# Mutating a minibinder against a PIN domain-containing protein

The target is a PIN domain-containing protein from Actinomycetes.

Target sequence: MTGNRVYVLDSEGLSQWVRGERRMGAYLRHADEAGIPVVTTSMTLIEAYDPTRHLPKWHWALSKIRIEPVTEEIAKEATGLLKETGLHGHKYAIDAALAAVALRQPGPVTVFTSDEDDMRKLCADRVLLVKL

Starting binder: NKKVKKVAKLIKELMKLIKAEGLEGDPDKKKILELAEKYKNGDAEALKELKETVAKFDNKFKSQKAYKKVLQILVELAEIEKQ

Nothing here has been measured at the bench: every structure and every effect on binding is a model's prediction.

## Round 1: N59D

Binder N59, on helix 3, only grazes target M1, T2, G3 and R5. The N59D variant is predicted to bring neither gain nor loss, so the starting design remains the baseline.

The aspartate finds no lasting partner, and elsewhere binder K51 no longer sits near the like charge of target R29. Although target R5 is in the neighborhood, no salt bridge forms, which may be why the added charge earns nothing.

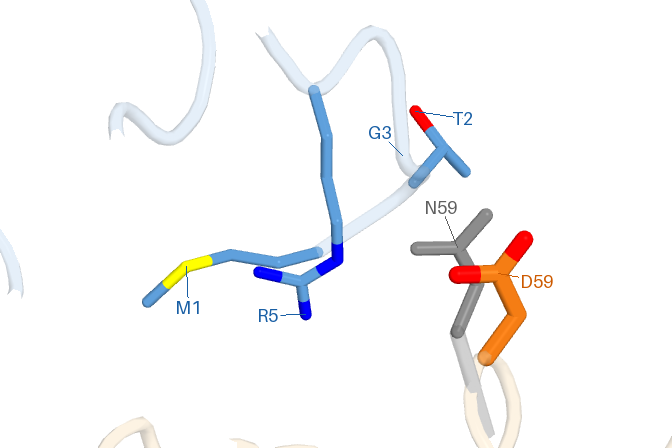
N59D beside target M1, T2, G3 and R5, with the old side chain in gray, the new one in orange and target residues in blue. Only one of the repeated predictions is pictured each time, with dashes for its possible hydrogen bonds; the discussion ignores those that don't recur across predictions.

## Round 2: A78V

On binder helix 4, A78 lies in light contact with target A26. When you put A78V into the binder, predicted affinity falls, and the alanine stays.

The valine does settle against A26, so the contacts alone don't explain the loss. One possibility is that a β-branched residue, which suits a helix less well than alanine, costs more than this small contact returns.

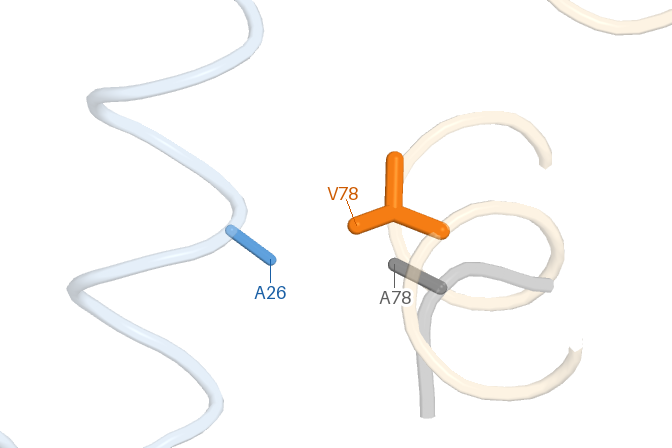
A78V next to target A26.

## Round 3: E52K/D58S/A78D

On binder helix 3, E52 has no regular partner, while D58 rests against target H30 and hydrogen-bonds to it. On helix 4, A78 brushes target A26. Predicted binding under E52K/D58S/A78D is improved, and this variant becomes the baseline.

D78 sits against A26 and forms a salt bridge with target R29. S58 only skims target R5 and H30, and K52 remains unengaged. Elsewhere, binder K51 pairs with target E33, the F61 backbone hydrogen-bonds to target R5, and binder E79 leans on target R22. An acid facing R29 is an attractive explanation, but the mutations arrive together and none can be credited alone.

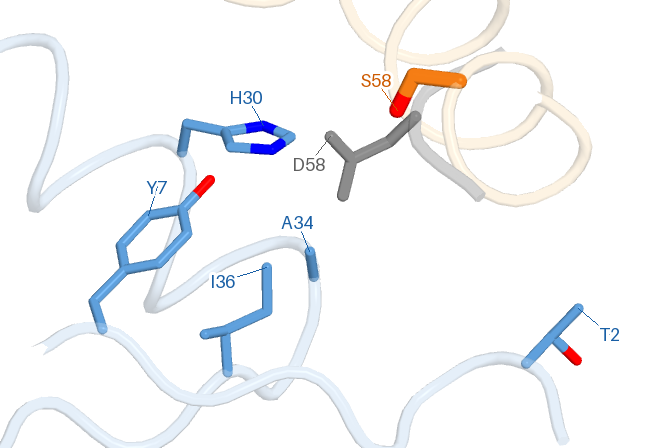
D58S among target T2, Y7, H30, A34 and I36.

## Round 4: Q64R/L71G/D78L

These mutations all fall on binder helix 4. Q64 lies against target L128, L71 nestles among target Y27, H30 and F112, and D78 touches A26 while pairing with R29. From what the model says, Q64R/L71G/D78L likely diminishes binding severely, and the baseline stands.

The variant cannot be placed reliably on the target, so there are no new contacts to read. Glycine would empty the aromatic site and loosen the helix, leucine cannot keep the salt bridge, and arginine adds positive charge near an arginine-rich surface. Any of these could contribute.

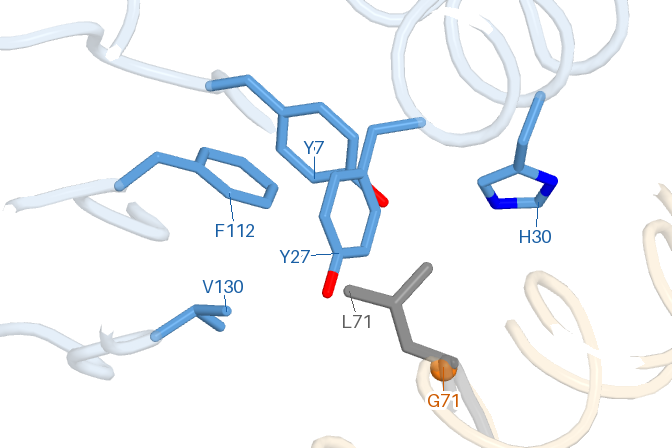
L71G, with the variant overlaid on the baseline's pose, among target Y7, Y27, H30, F112 and V130.

## Round 5: A55G/Q64I/L71P

Binder A55, on helix 3, just reaches target H30, while Q64 rests on target L128 and L71 occupies the aromatic site. A55G/Q64I/L71P: a far worse binder by prediction, and it is set aside.

Again the model settles on no trustworthy arrangement. Proline is the natural suspect, since it lacks the amide hydrogen a helix needs, though glycine and isoleucine may also weaken their helices. This round and the previous one both replace L71, which suggests that the leucine matters without isolating it.

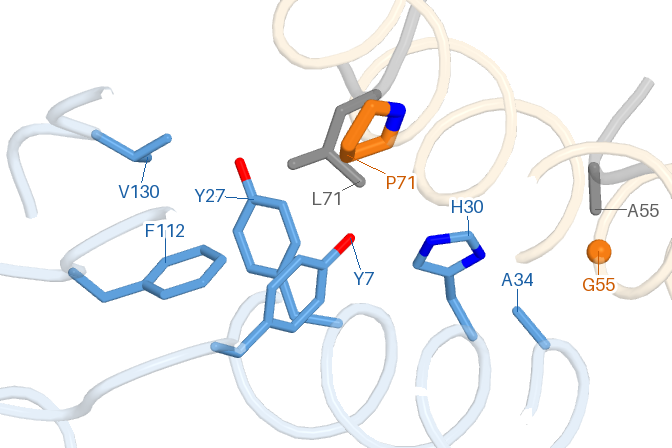
L71P and A55G with target Y7, Y27, H30, A34, F112 and V130.

## Round 6: Y67F

Binder Y67, on helix 4, lies against target R5 and L128 and hydrogen-bonds to target Y7. The Y67F variant is a keeper: it is predicted to bind better and becomes the baseline.

Without the hydroxyl that hydrogen bond is gone, and the ring now contacts target R5, Y7 and H30. Binder S58 gains a hydrogen bond to H30, while E79 stops leaning on target R22. The site seems to value a snug ring over a polar group, perhaps because the hydroxyl's bond did not repay the cost of taking it out of water.

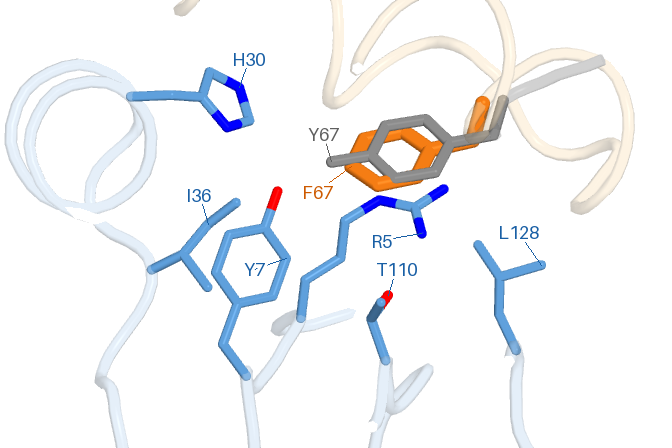
Y67F surrounded by target R5, Y7, H30, I36, T110 and L128.

## Round 7: N59W

In this baseline, binder N59 hydrogen-bonds to the backbone of target A34. When you put in N59W, computed affinity falls sharply, so the asparagine is retained.

Tryptophan loses that bond and makes only glancing contact with target G3 and R5. Given that aspartate was tolerated in the starting design, the position probably accepts a small polar residue but offers a large ring nowhere useful to sit.

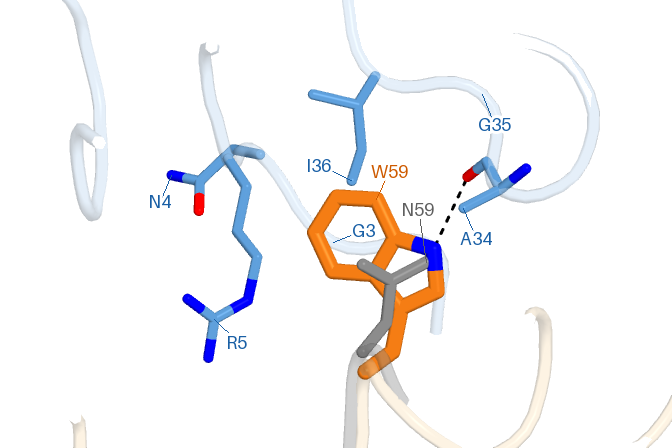
N59W near target G3, N4, R5, A34, G35 and I36.

## Round 8: D78Y

Binder D78 rests on target A26 and holds its salt bridge to R29. Modelled binding under D78Y is impaired, and the baseline is unchanged.

The tyrosine spreads across target A26, R29 and H30, while binder K82 loses its contact with R29 and the like-charge approach that came with it. The broader packing apparently fails to make up for the missing charge pair.

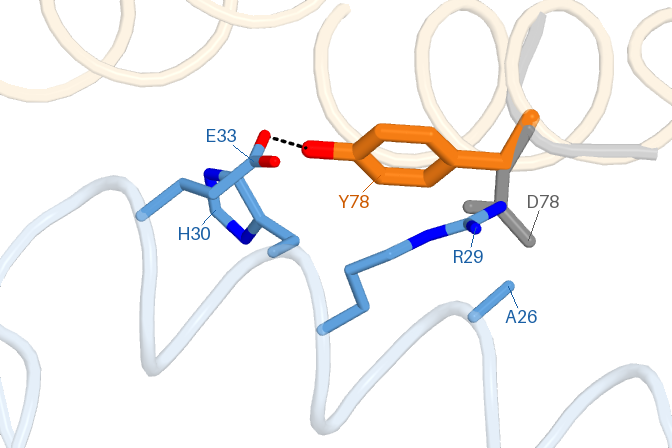
D78Y facing target A26, R29, H30 and E33.

## Round 9: F61Y

Binder F61 sits in the loop between helices 3 and 4, where its backbone hydrogen-bonds to target R5. According to the model, F61Y likely diminishes binding a great deal, and it is not carried forward.

Tyrosine makes the same backbone bond, so the interface contacts leave this result unexplained. The hydroxyl might disturb the binder's own packing around the loop, but that is conjecture.

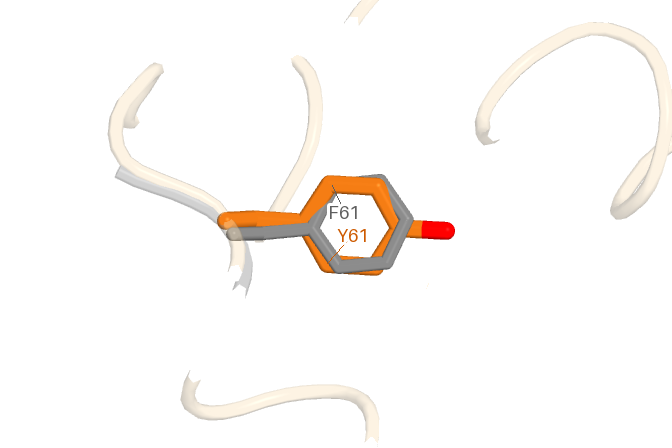
F61Y, with no target residue near enough to be drawn.

## Round 10: K68F

Binder K68, on helix 4, lies along target L128 and hydrogen-bonds to the backbone of target L129. K68F: a worse binder in the prediction, so the lysine stays.

Phenylalanine contacts target L128 and V130 but cannot make the hydrogen bond. An exposed strand backbone is polar, and it probably suits a flexible donor better than a bulky, nonpolar ring.

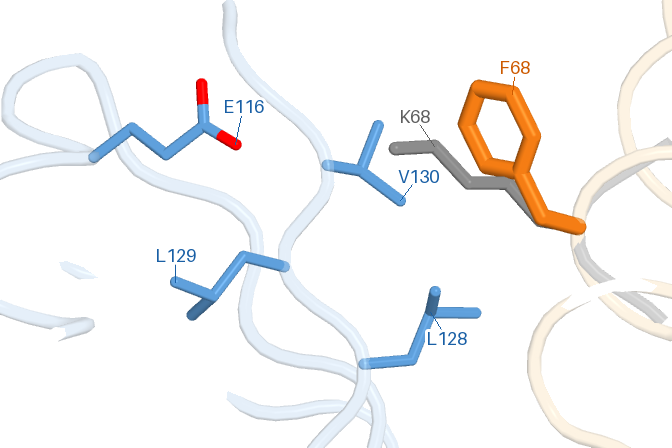
K68F alongside target E116, L128, L129 and V130.

## Round 11: D78L

Binder D78, which touches target A26 and pairs with R29, now becomes leucine with no accompanying mutation. The D78L variant is one to drop, as it is predicted to bind far worse.

Leucine keeps only the A26 contact, and the binder shifts on the target. Binder S58 loses its hydrogen bond to target H30, and K51 and K82 are no longer close to R29. The salt bridge may help hold the binder in register, a job that packing against A26 alone seems unable to do.

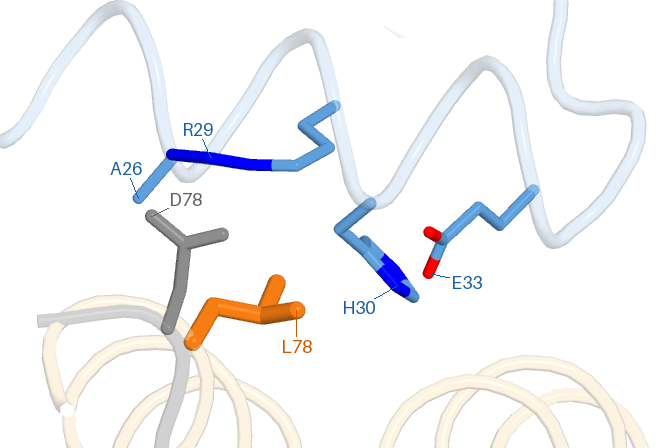
D78L opposite target A26, R29, H30 and E33.

## Round 12: L74S

Binder L74, on helix 4, leans on target H30. When you introduce L74S, predicted affinity rises, giving a new baseline.

Serine still contacts H30, and the gains appear on helix 3. Binder A55 now meets H30, while N59 hydrogen-bonds to target R5 and touches target I36. Binder Q64 gives up its contact with target L128. A plausible reading is that the smaller side chain lets helix 3 settle closer to the target.

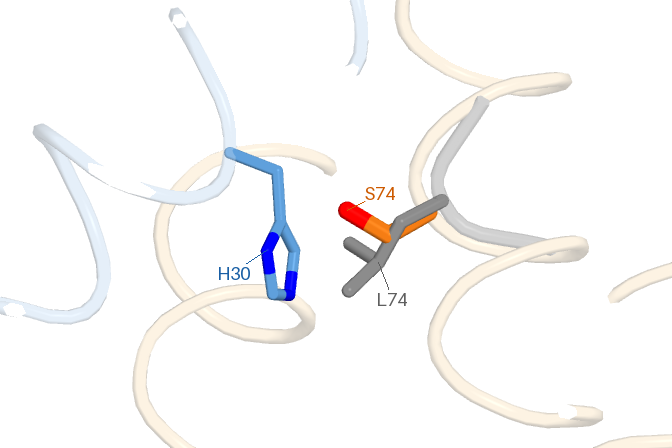
L74S beside target H30.

## Round 13: K68V/Q72E/S74L

Along binder helix 4, K68 contacts target L128 and the L129 backbone, Q72 hydrogen-bonds to target R23 and Y27, and S74 touches H30. Predicted binding under K68V/Q72E/S74L is badly impaired, and the baseline holds.

V68 keeps the L128 contact without the backbone bond, and E72 trades the glutamine's hydrogen bonds for a salt bridge to R23. With leucine back at 74, the recent gains at binder A55 and N59 vanish and Q64 returns to L128. This mirrors round 12, so the reversion probably accounts for part of the loss, though the shares cannot be separated.

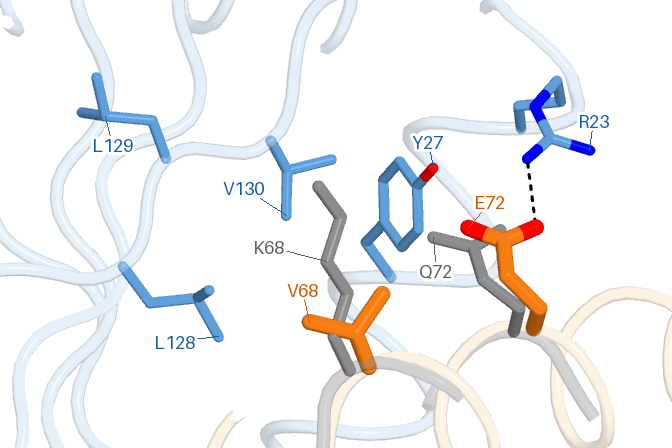
Q72E and K68V with target R23, Y27, L128, L129 and V130.

## Round 14: K51Y

Binder K51, on helix 3, holds its positive charge close to target R29. From what the model says, K51Y likely has little effect on binding, and the baseline keeps its lysine.

Tyrosine removes the repulsion, lies against target R29 and E33, and hydrogen-bonds to the H30 backbone. However, binder A55 loses contact with H30, L71 with target Y7, and Q72 its hydrogen bond to target Y27. The gains and losses appear to cancel.

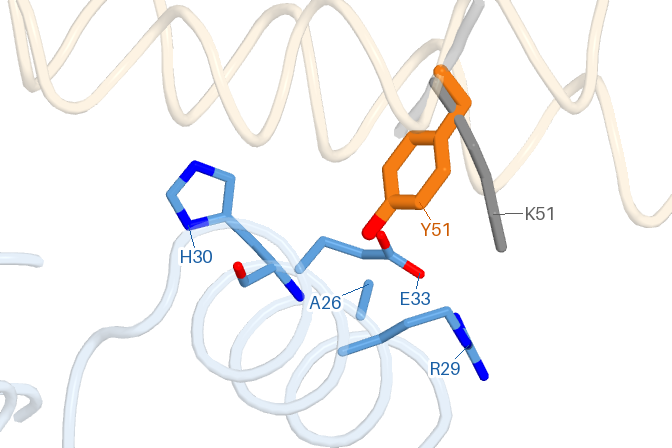
K51Y near target A26, R29, H30 and E33.

## Round 15: K68G/D78M/E79D

On binder helix 4, K68 engages target L128 and L129, D78 engages A26 and R29, and E79 forms a salt bridge with R23. K68G/D78M/E79D: essentially no change in predicted binding, so the mutations are not adopted.

G68 hardly reaches L128. M78 stretches over target A26, R29, H30 and E33, with a backbone hydrogen bond to R29. D79 turns to target R22, making a salt bridge, a backbone hydrogen bond and a packing contact.

Elsewhere, binder A55 moves from H30 to target A34, Q72 rests on Y27, S74 replaces S58 in hydrogen-bonding to H30, and K51 leaves R29. The new contacts may compensate for those surrendered, so neither K68 nor D78 looks indispensable in every context.

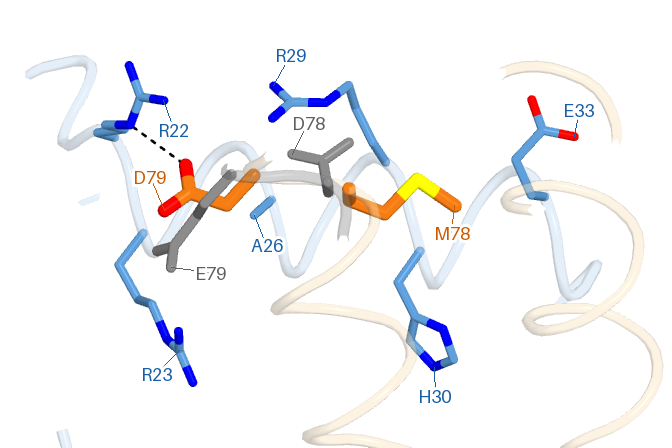
D78M and E79D with target R22, R23, A26, R29, H30 and E33.

## Round 16: K62W

Binder K62, in the loop before helix 4, touches target M1. The K62W variant is predicted to bind about as well, and the baseline stays.

Tryptophan leaves M1 and only brushes target R5. The position seems peripheral, with little to lose at the target's N-terminus and no evident pocket for the ring.

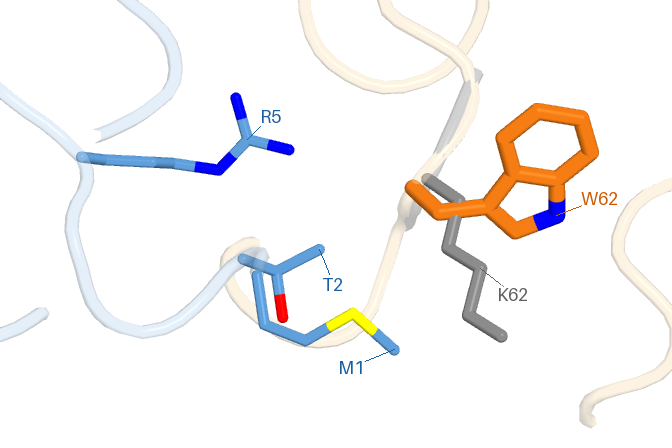
K62W beside target M1, T2 and R5.

## The resulting design

The best design is the baseline from round 12, which carries E52K/D58S/Y67F/L74S/A78D. It is predicted to bind far better than the start, and its interface is modelled with confidence.

Final binder: NKKVKKVAKLIKELMKLIKAEGLEGDPDKKKILELAEKYKNGDAEALKELKKTVAKFSNKFKSQKAFKKVLQISVELDEIEKQ

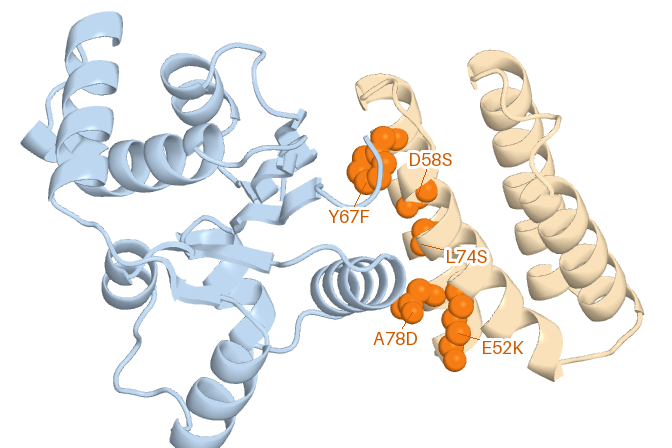
The whole final complex, with the target in pale blue, the binder in pale orange and side chains that differ from the start as orange spheres.

## What this target wants from a binder

The predictions favor a nonpolar core on binder helix 4. F67 lies against target R5, Y7 and L128, and does better than tyrosine. L71 sits among target Y7, Y27, H30 and F112, and V75, which was never varied, covers target R23, A26 and Y27.

Around that core, they favor polar residues with specific partners. Aspartate at binder 78 pairs with target R29 and beats tyrosine or leucine, while methionine breaks even in the company of other mutations. Binder K68 reaches the target L129 backbone, Q72 bonds to target R23 and Y27, and an acid at 79 meets a target arginine. Near target H30, small residues appear to suit, most clearly serine at binder 74. Binder 59 favors a compact polar side chain, whereas 51 and 62 tolerate the aromatics tried.

The predictions argue against tryptophan at binder 59, tyrosine at 61, phenylalanine at 68 and valine at 78, and, on the evidence of combined mutations only, against glycine or proline at 71. Across these rounds, added bulk alone never improves predicted binding, while trimming the side chains at 67 and 74 does.